Substitutions in a minibinder against NusB

The target is the transcription antitermination protein NusB from Staphylococcaceae: MKRHEQRKKAFQLLFQTDKNVVELKEARFYEVYQTETFVKSVVDYYIHNQEKVNDEISRYLTGYTIERISKVERNILRLAVSELQSHGAPVKVVIDEAIKLAKNYGDKDSHRFVNGVLKNFAVQNEG

The starting binder is a 65-residue miniprotein: MSEPVKELLSEIAKFSPEQIEKVKNDKEYQLNVRKAKEAFEKGDEEKLEEALVLILYFLKSKFFN

Predicted complex (target, then binder):
Amino acid sequence: MKRHEQRKKAFQLLFQTDKNVVELKEARFYEVYQTETFVKSVVDYYIHNQEKVNDEISRYLTGYTIERISKVERNILRLAVSELQSHGAPVKVVIDEAIKLAKNYGDKDSHRFVNGVLKNFAVQNEG
Amino acid sequence: MSEPVKELLSEIAKFSPEQIEKVKNDKEYQLNVRKAKEAFEKGDEEKLEEALVLILYFLKSKFFN
């Protein structure tokens, strides 16, 4: 499975388990989580670090809570931040892939929104 | 039509017309419905399944506490 497809499935898994509506083992595409190490590691990172990941995203949402942005946008951000923090992936790569997900699943402006939030993580890495 | 798609449609159909009325003008709901319709028209079963997952779990999150 190509890495872009792995990110799509990881996003789908985070979307389904958002607010604990369904348990991970009951989610559609759970077999991808079981077989693809990248998917498992990023999804597990988010599950074990939810408060930290959501707090990091919320710092850049200016006047909004993470629960007020769309489910698509918040779960793309959760995937992206979890990949950054679990794999040390280059911020530019993570941003580019998040833009692709936002174009695929989001509305016409979602990719601009996601980019605007995630570029703040590049500033954090300048130190 | 694939079995995963049939199952997702069956689950979506369990939401009442009154529940659908509450979300029919929601832009995120409308977007997901449009993506599902486009995938269906193109015969793209994988994109159809993905869009139906988004519709179903949007509805569940709106109507489950």

The site on NusB combines charged and polar helical residues (E5, K8, K9, Q12, Q16, K71, N104) with aromatic and aliphatic ones (F11, F15, V72, Y105). Loops supply V21, V22, R28, F29, S70, G106 and D107. The binder meets this surface with helices 1, 3 and 4. All structures and binding effects described here are computed, not measured. Each design is made from, and compared with, the best one so far, called the working design, which at first is the starting binder.

Design 1. The substitutions are E to R at position 50 and F to Q at position 64. The modeled complex suggests that they greatly loosen binding. In the working design, E50 on helix 4 forms salt bridges with target K8 and K9, lies against Q12 and Y105, and hydrogen-bonds to Y105. F64, in a loop, has no lasting contact. The variant cannot be placed reliably on the target. A positive arginine facing the lysines is the likelier cause, although the effects are not separated.

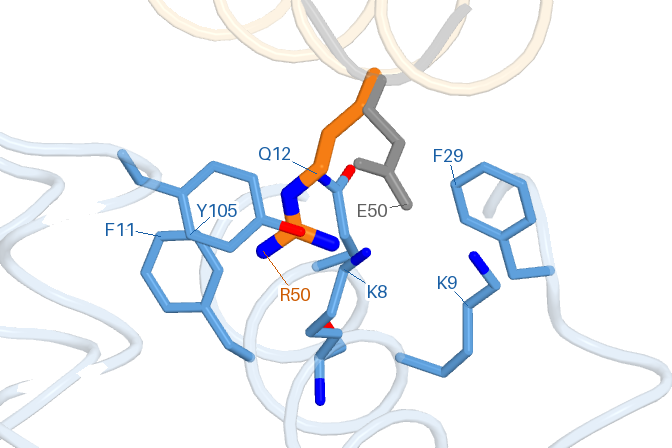
E to R at position 50, laid onto the earlier design's pose near target K8, K9, Q12 and Y105, with the old side chain gray, the new one orange and target residues blue. Here and below, any dashes link polar atoms that lie close in one sampled model; a bond that most other predictions lack is treated as absent in the text.

Design 2. This design combines E to I at position 49 with L to A at position 54. The variant is predicted to have much lower affinity. Both positions are on helix 4, where E49 rests against target F29 and L54 against F15 and Y105. No dependable binding arrangement emerges for the variant. Alanine is probably too short to fill the space between the aromatic rings, but isoleucine may share the blame.

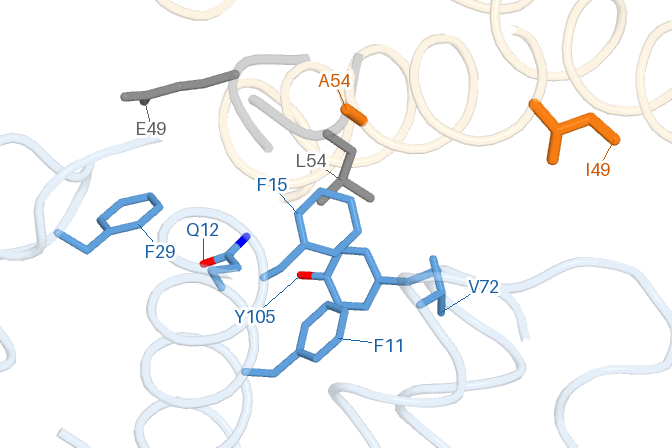
L to A at position 54 and E to I at position 49, with target F11, F15, F29 and Y105.

Design 3. With N to D at position 32, predicted recognition of the target is poorer. N32, on helix 3, only grazes target Y105, and the variant's position on NusB is uncertain. Aspartate is nearly the same shape as asparagine, so the cost plausibly comes from bringing a negative charge, which prefers water, close to an aromatic surface.

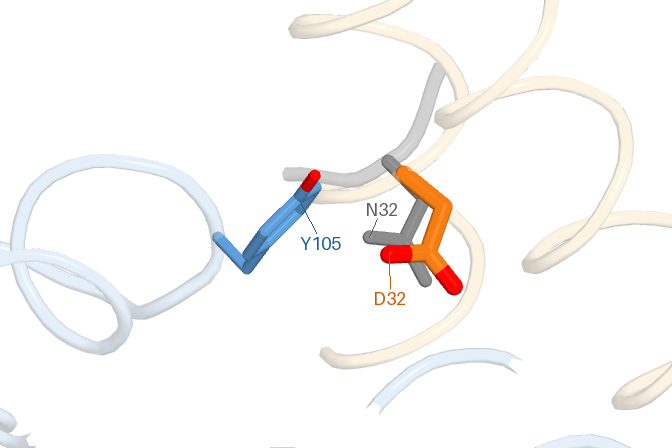
N to D at position 32, with target Y105.

Design 4. After K to W at position 60, computed binding is greatly reduced. K60, on helix 4, lies against V21 in a target loop. Tryptophan might seem a natural partner for valine, yet the variant has no well-defined complex. Its rigid ring may not fit where a flexible lysine does, though the original contact alone does not explain so large a loss.

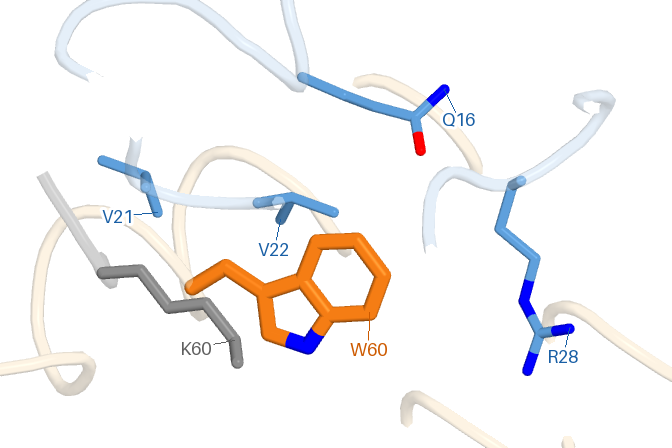
K to W at position 60, with target Q16, V21, V22 and R28.

Design 5. With E to D at position 49 and E to R at position 50, the binder is expected to bind far worse. Aspartate shortens the side chain that reaches target F29, while arginine again reverses the charge facing K8 and K9. The resulting complex is too uncertain to read. The substitution shared with design 1 points toward position 50, although neither design tests it alone.

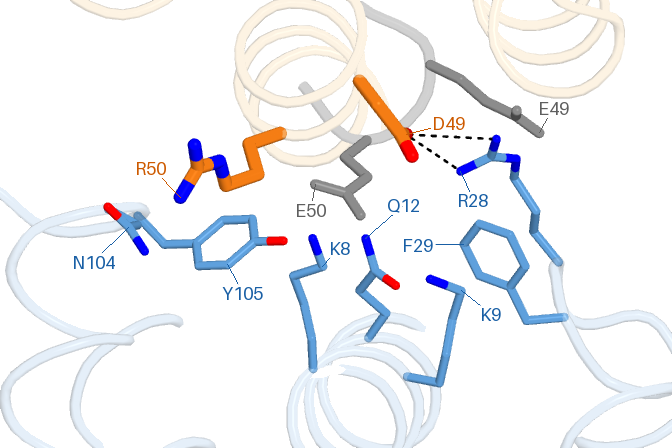
E to R at position 50 and E to D at position 49, with target K8, K9, F29 and Y105.

Design 6. After V to Q at position 53, predicted affinity stands far below that of the working design. V53 sits in the middle of helix 4's binding face, nestled against target Q16, R28 and F29. With glutamine, no trustworthy placement is found. This single substitution suggests that the space suits a compact nonpolar group and poorly accommodates a longer side chain whose amide needs hydrogen-bond partners.

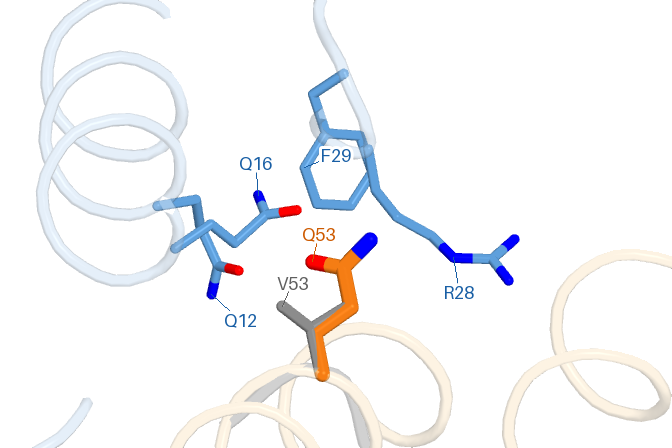
V to Q at position 53, laid onto the earlier design's pose, with target Q12, Q16, R28 and F29.

Design 7. The substitutions are E to K at position 49 and F to L at position 58. Modeling suggests that they loosen binding. In the working design, E49 contacts target F29, while F58, also on helix 4, just brushes F15 and K71. The variant's fit is unresolved. Lysine could be unwelcome near target R28, or leucine could give less support than phenylalanine, and the pair does not distinguish these possibilities.

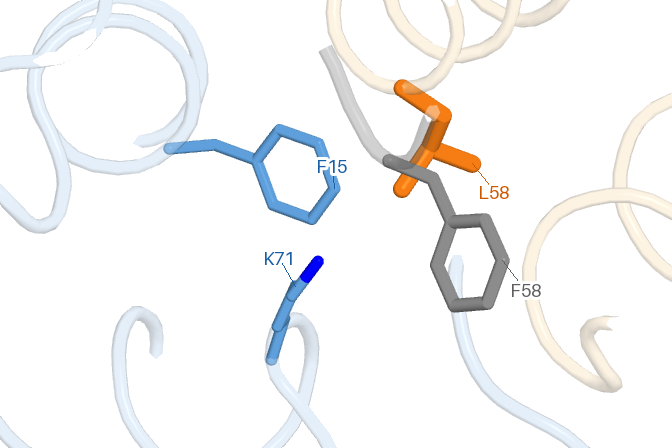
F to L at position 58, with target F15 and K71.

Design 8. E to K at position 46 is predicted to be roughly affinity-neutral. E46, on helix 4, makes a salt bridge with target K9 but also sits near the like-charged E5. K46 instead bridges to E5 and comes close to the like-charged K8. Attraction and repulsion change partners and apparently balance as before. The substitution is not kept.

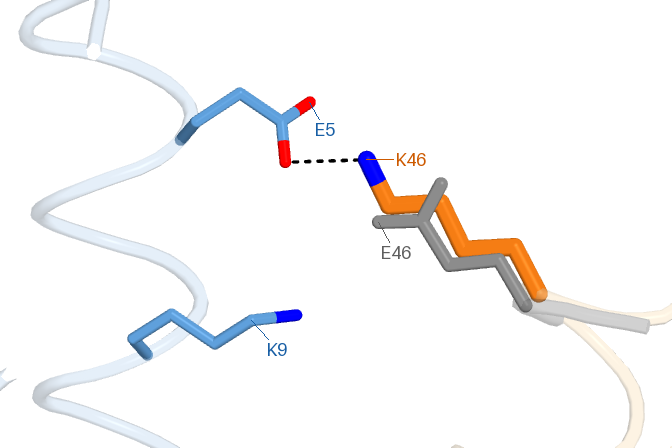
E to K at position 46, with target E5 and K9.

Design 9. With Q to K at position 30 and E to K at position 46, predicted recognition remains about the same. Binder position 30, on helix 3, has no persistent contact with either side chain. K46 gives up the glutamate's bridge to target K9 and this time only skims E5, which suggests that a salt bridge here is dispensable. The starting binder remains the working design.

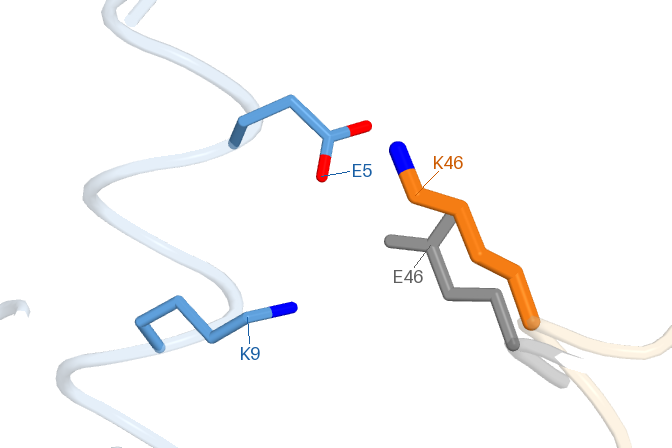
E to K at position 46, with target E5 and K9.

Design 10. After K to Y at position 35 and E to W at position 50, modeled binding is sharply reduced. K35, on helix 3, hydrogen-bonds to the backbone of target N104 and leans on Y105. Tyrosine replaces its amino group and flexible chain, while tryptophan removes the charge that pairs with target K8 and K9. No reliable complex is obtained, and either bulky replacement could be responsible.

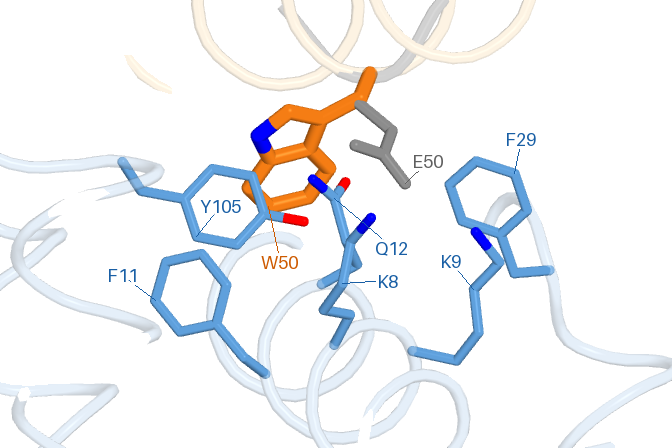
E to W at position 50, laid onto the earlier design's pose, with target K8, K9, Q12 and Y105.

Design 11. With N to H at position 32, the binder is expected to bind far better. Where asparagine only grazes target Y105, histidine settles against F15. Elsewhere, binder K35 gains a hydrogen bond to the backbone of target K103, and binder E28 loses its bond to the backbone of V72. Read alongside design 3, this suggests that the aromatic surroundings favor a largely uncharged ring over a small acid. This variant becomes the working design.

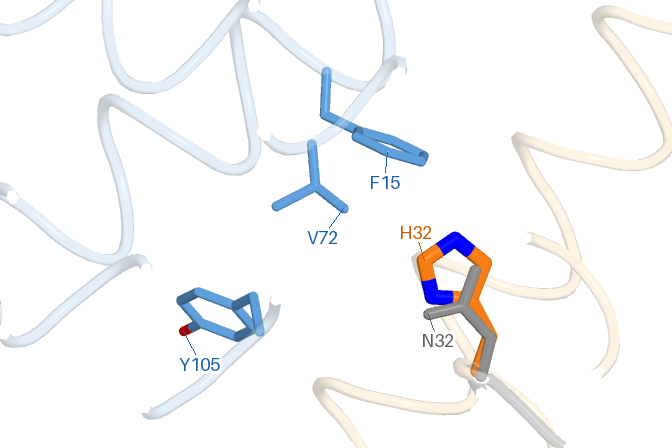
N to H at position 32, with target F15, V72 and Y105.

Design 12. After E to D at position 46, predicted affinity stands above that of the working design. By now E46 no longer shows its bridge to target K9, only the unfavorable approach to E5. The shorter aspartate makes no steady contact, and binder K60 regains a contact with target V21 that had lapsed. Relief of repulsion may contribute, but lysine also removed the clash with E5 in the earlier background without a gain, so the explanation is incomplete. D46 is carried forward.

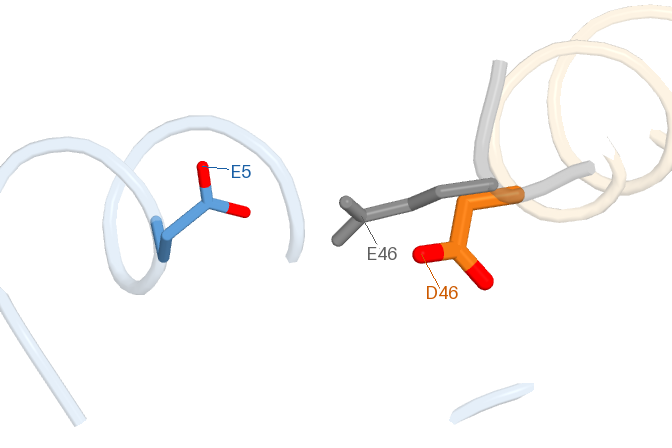
E to D at position 46, with target E5.

Design 13. The substitutions are E to L at position 50 and Y to F at position 57. The prediction is that they greatly loosen binding. Leucine cannot reproduce the salt bridges of E50 to target K8 and K9 or its hydrogen bond to Y105. Y57, on helix 4, lies across target F15, Q16 and V22, and phenylalanine keeps its ring but drops the hydroxyl. The variant has no clear placement. Losing the glutamate seems the larger chemical change, though a role for the hydroxyl is not excluded.

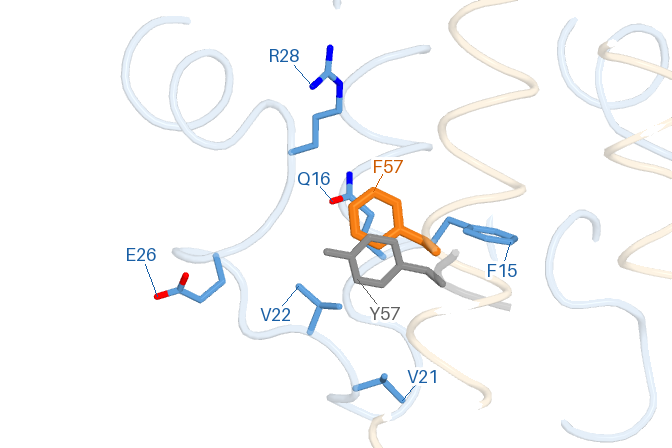
Y to F at position 57, with target F15, Q16, V21 and V22.

Design 14. This design pairs K to Y at position 47 with A to M at position 51. Together they are predicted to enhance affinity. Neither original helix 4 residue holds a contact with NusB. Y47 now hydrogen-bonds to the backbone of target N104 and lies against Y105, which M51 also reaches. Binder E28 gains contact with target K71 and recovers its hydrogen bond to the V72 backbone. Enclosing the Y105 ring more fully is a plausible reason, but the credit cannot be divided. Both substitutions enter the working design.

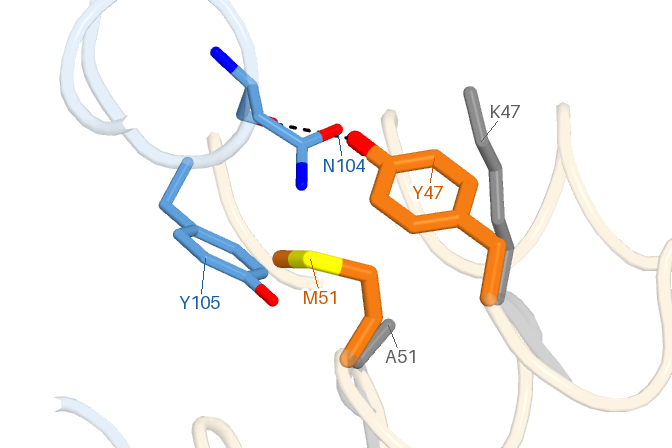
K to Y at position 47 and A to M at position 51, with target N104 and Y105.

Design 15. With L to T at position 8, computed recognition is poorer. L8, on helix 1, rests against target R28, and threonine replaces that contact with a hydrogen bond. Binder E7 loses its salt bridge to R28, and binder Y47 loses contact with target Y105. The new bond apparently does not repay these losses, and leucine may better support the long arginine side chain. L8 is retained.

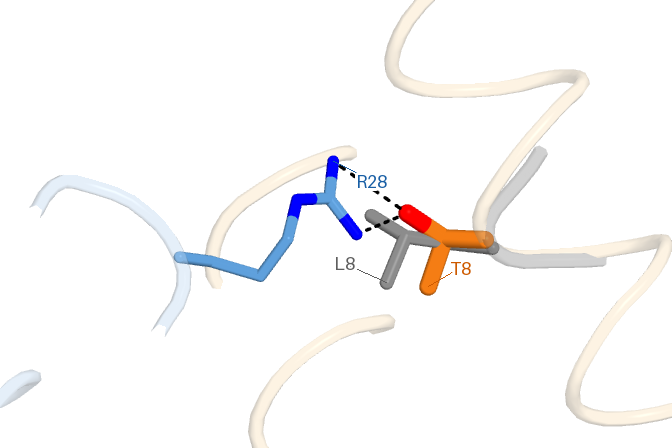
L to T at position 8, with target R28.

Design 16. After M to F at position 51 and F to W at position 58, predicted binding is greatly reduced. F51 still contacts target Y105, and W58 presses on F15 and K71, which phenylalanine only brushes. Binder E28 and H32 gain hydrogen bonds to target S70 and the Y105 backbone, respectively, and binder S61 reaches V21. However, binder K35 and Y47 lose contact with Y105, and E28 no longer rests on K71. The larger rings may shift the binder out of its close fit, though neither is tested alone.

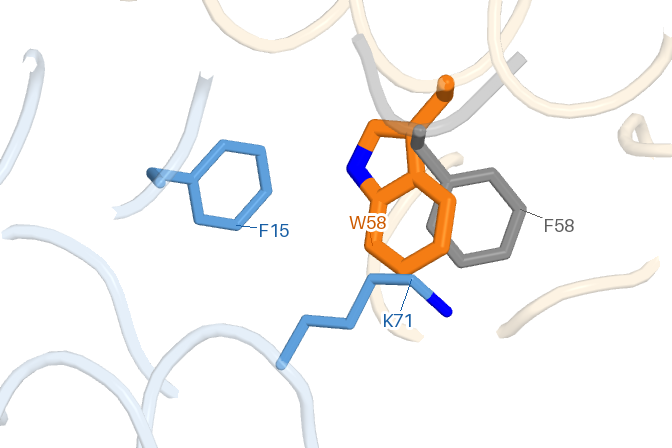
F to W at position 58, with target F15 and K71.

Design 14 is the best overall. It carries H32, D46, Y47 and M51, has a confidently modeled interface, and is predicted to bind far better than the starting binder.

Its sequence is: MSEPVKELLSEIAKFSPEQIEKVKNDKEYQLHVRKAKEAFEKGDEDYLEEMLVLILYFLKSKFFN

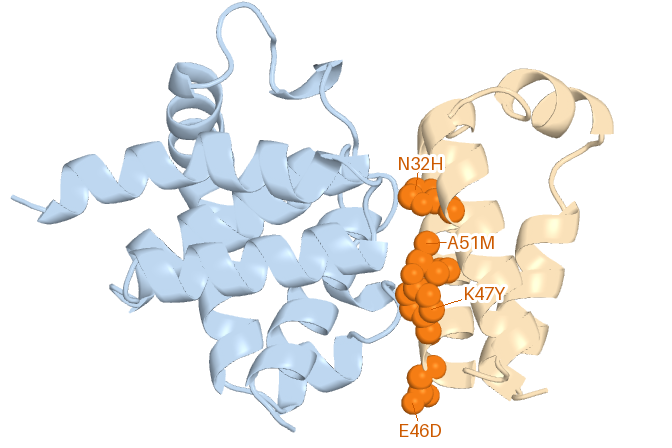
The final complex, with the target pale blue, the binder pale orange and the side chains that differ from the start as orange spheres.

For this target, the predictions favor a binder whose helix 4 carries most of the interface. Position 50 suits a glutamate facing target K8 and K9, since every design replacing it fares far worse, although always with a second substitution. Position 53 favors a compact nonpolar side chain, while L54 and Y57 cover the surface around target F15. Tyrosine at 47 and methionine at 51 jointly help enclose target Y105, alongside binder K35. On helix 3, E28 hydrogen-bonds to the target backbone, and position 32 favors histidine, although its contact with F15 is not a steady feature of the final model. On helix 1, L8 and the acidic E7 and E11 hold target R28. Position 46 does best with a short aspartate that stays clear of target E5.

The predictions disfavor aspartate at 32, glutamine at 53, threonine at 8, tryptophan at 60, and larger rings at 51 and 58 together. Added bulk or a new hydrogen bond appears to help only when the fit around target Y105 and R28 is preserved.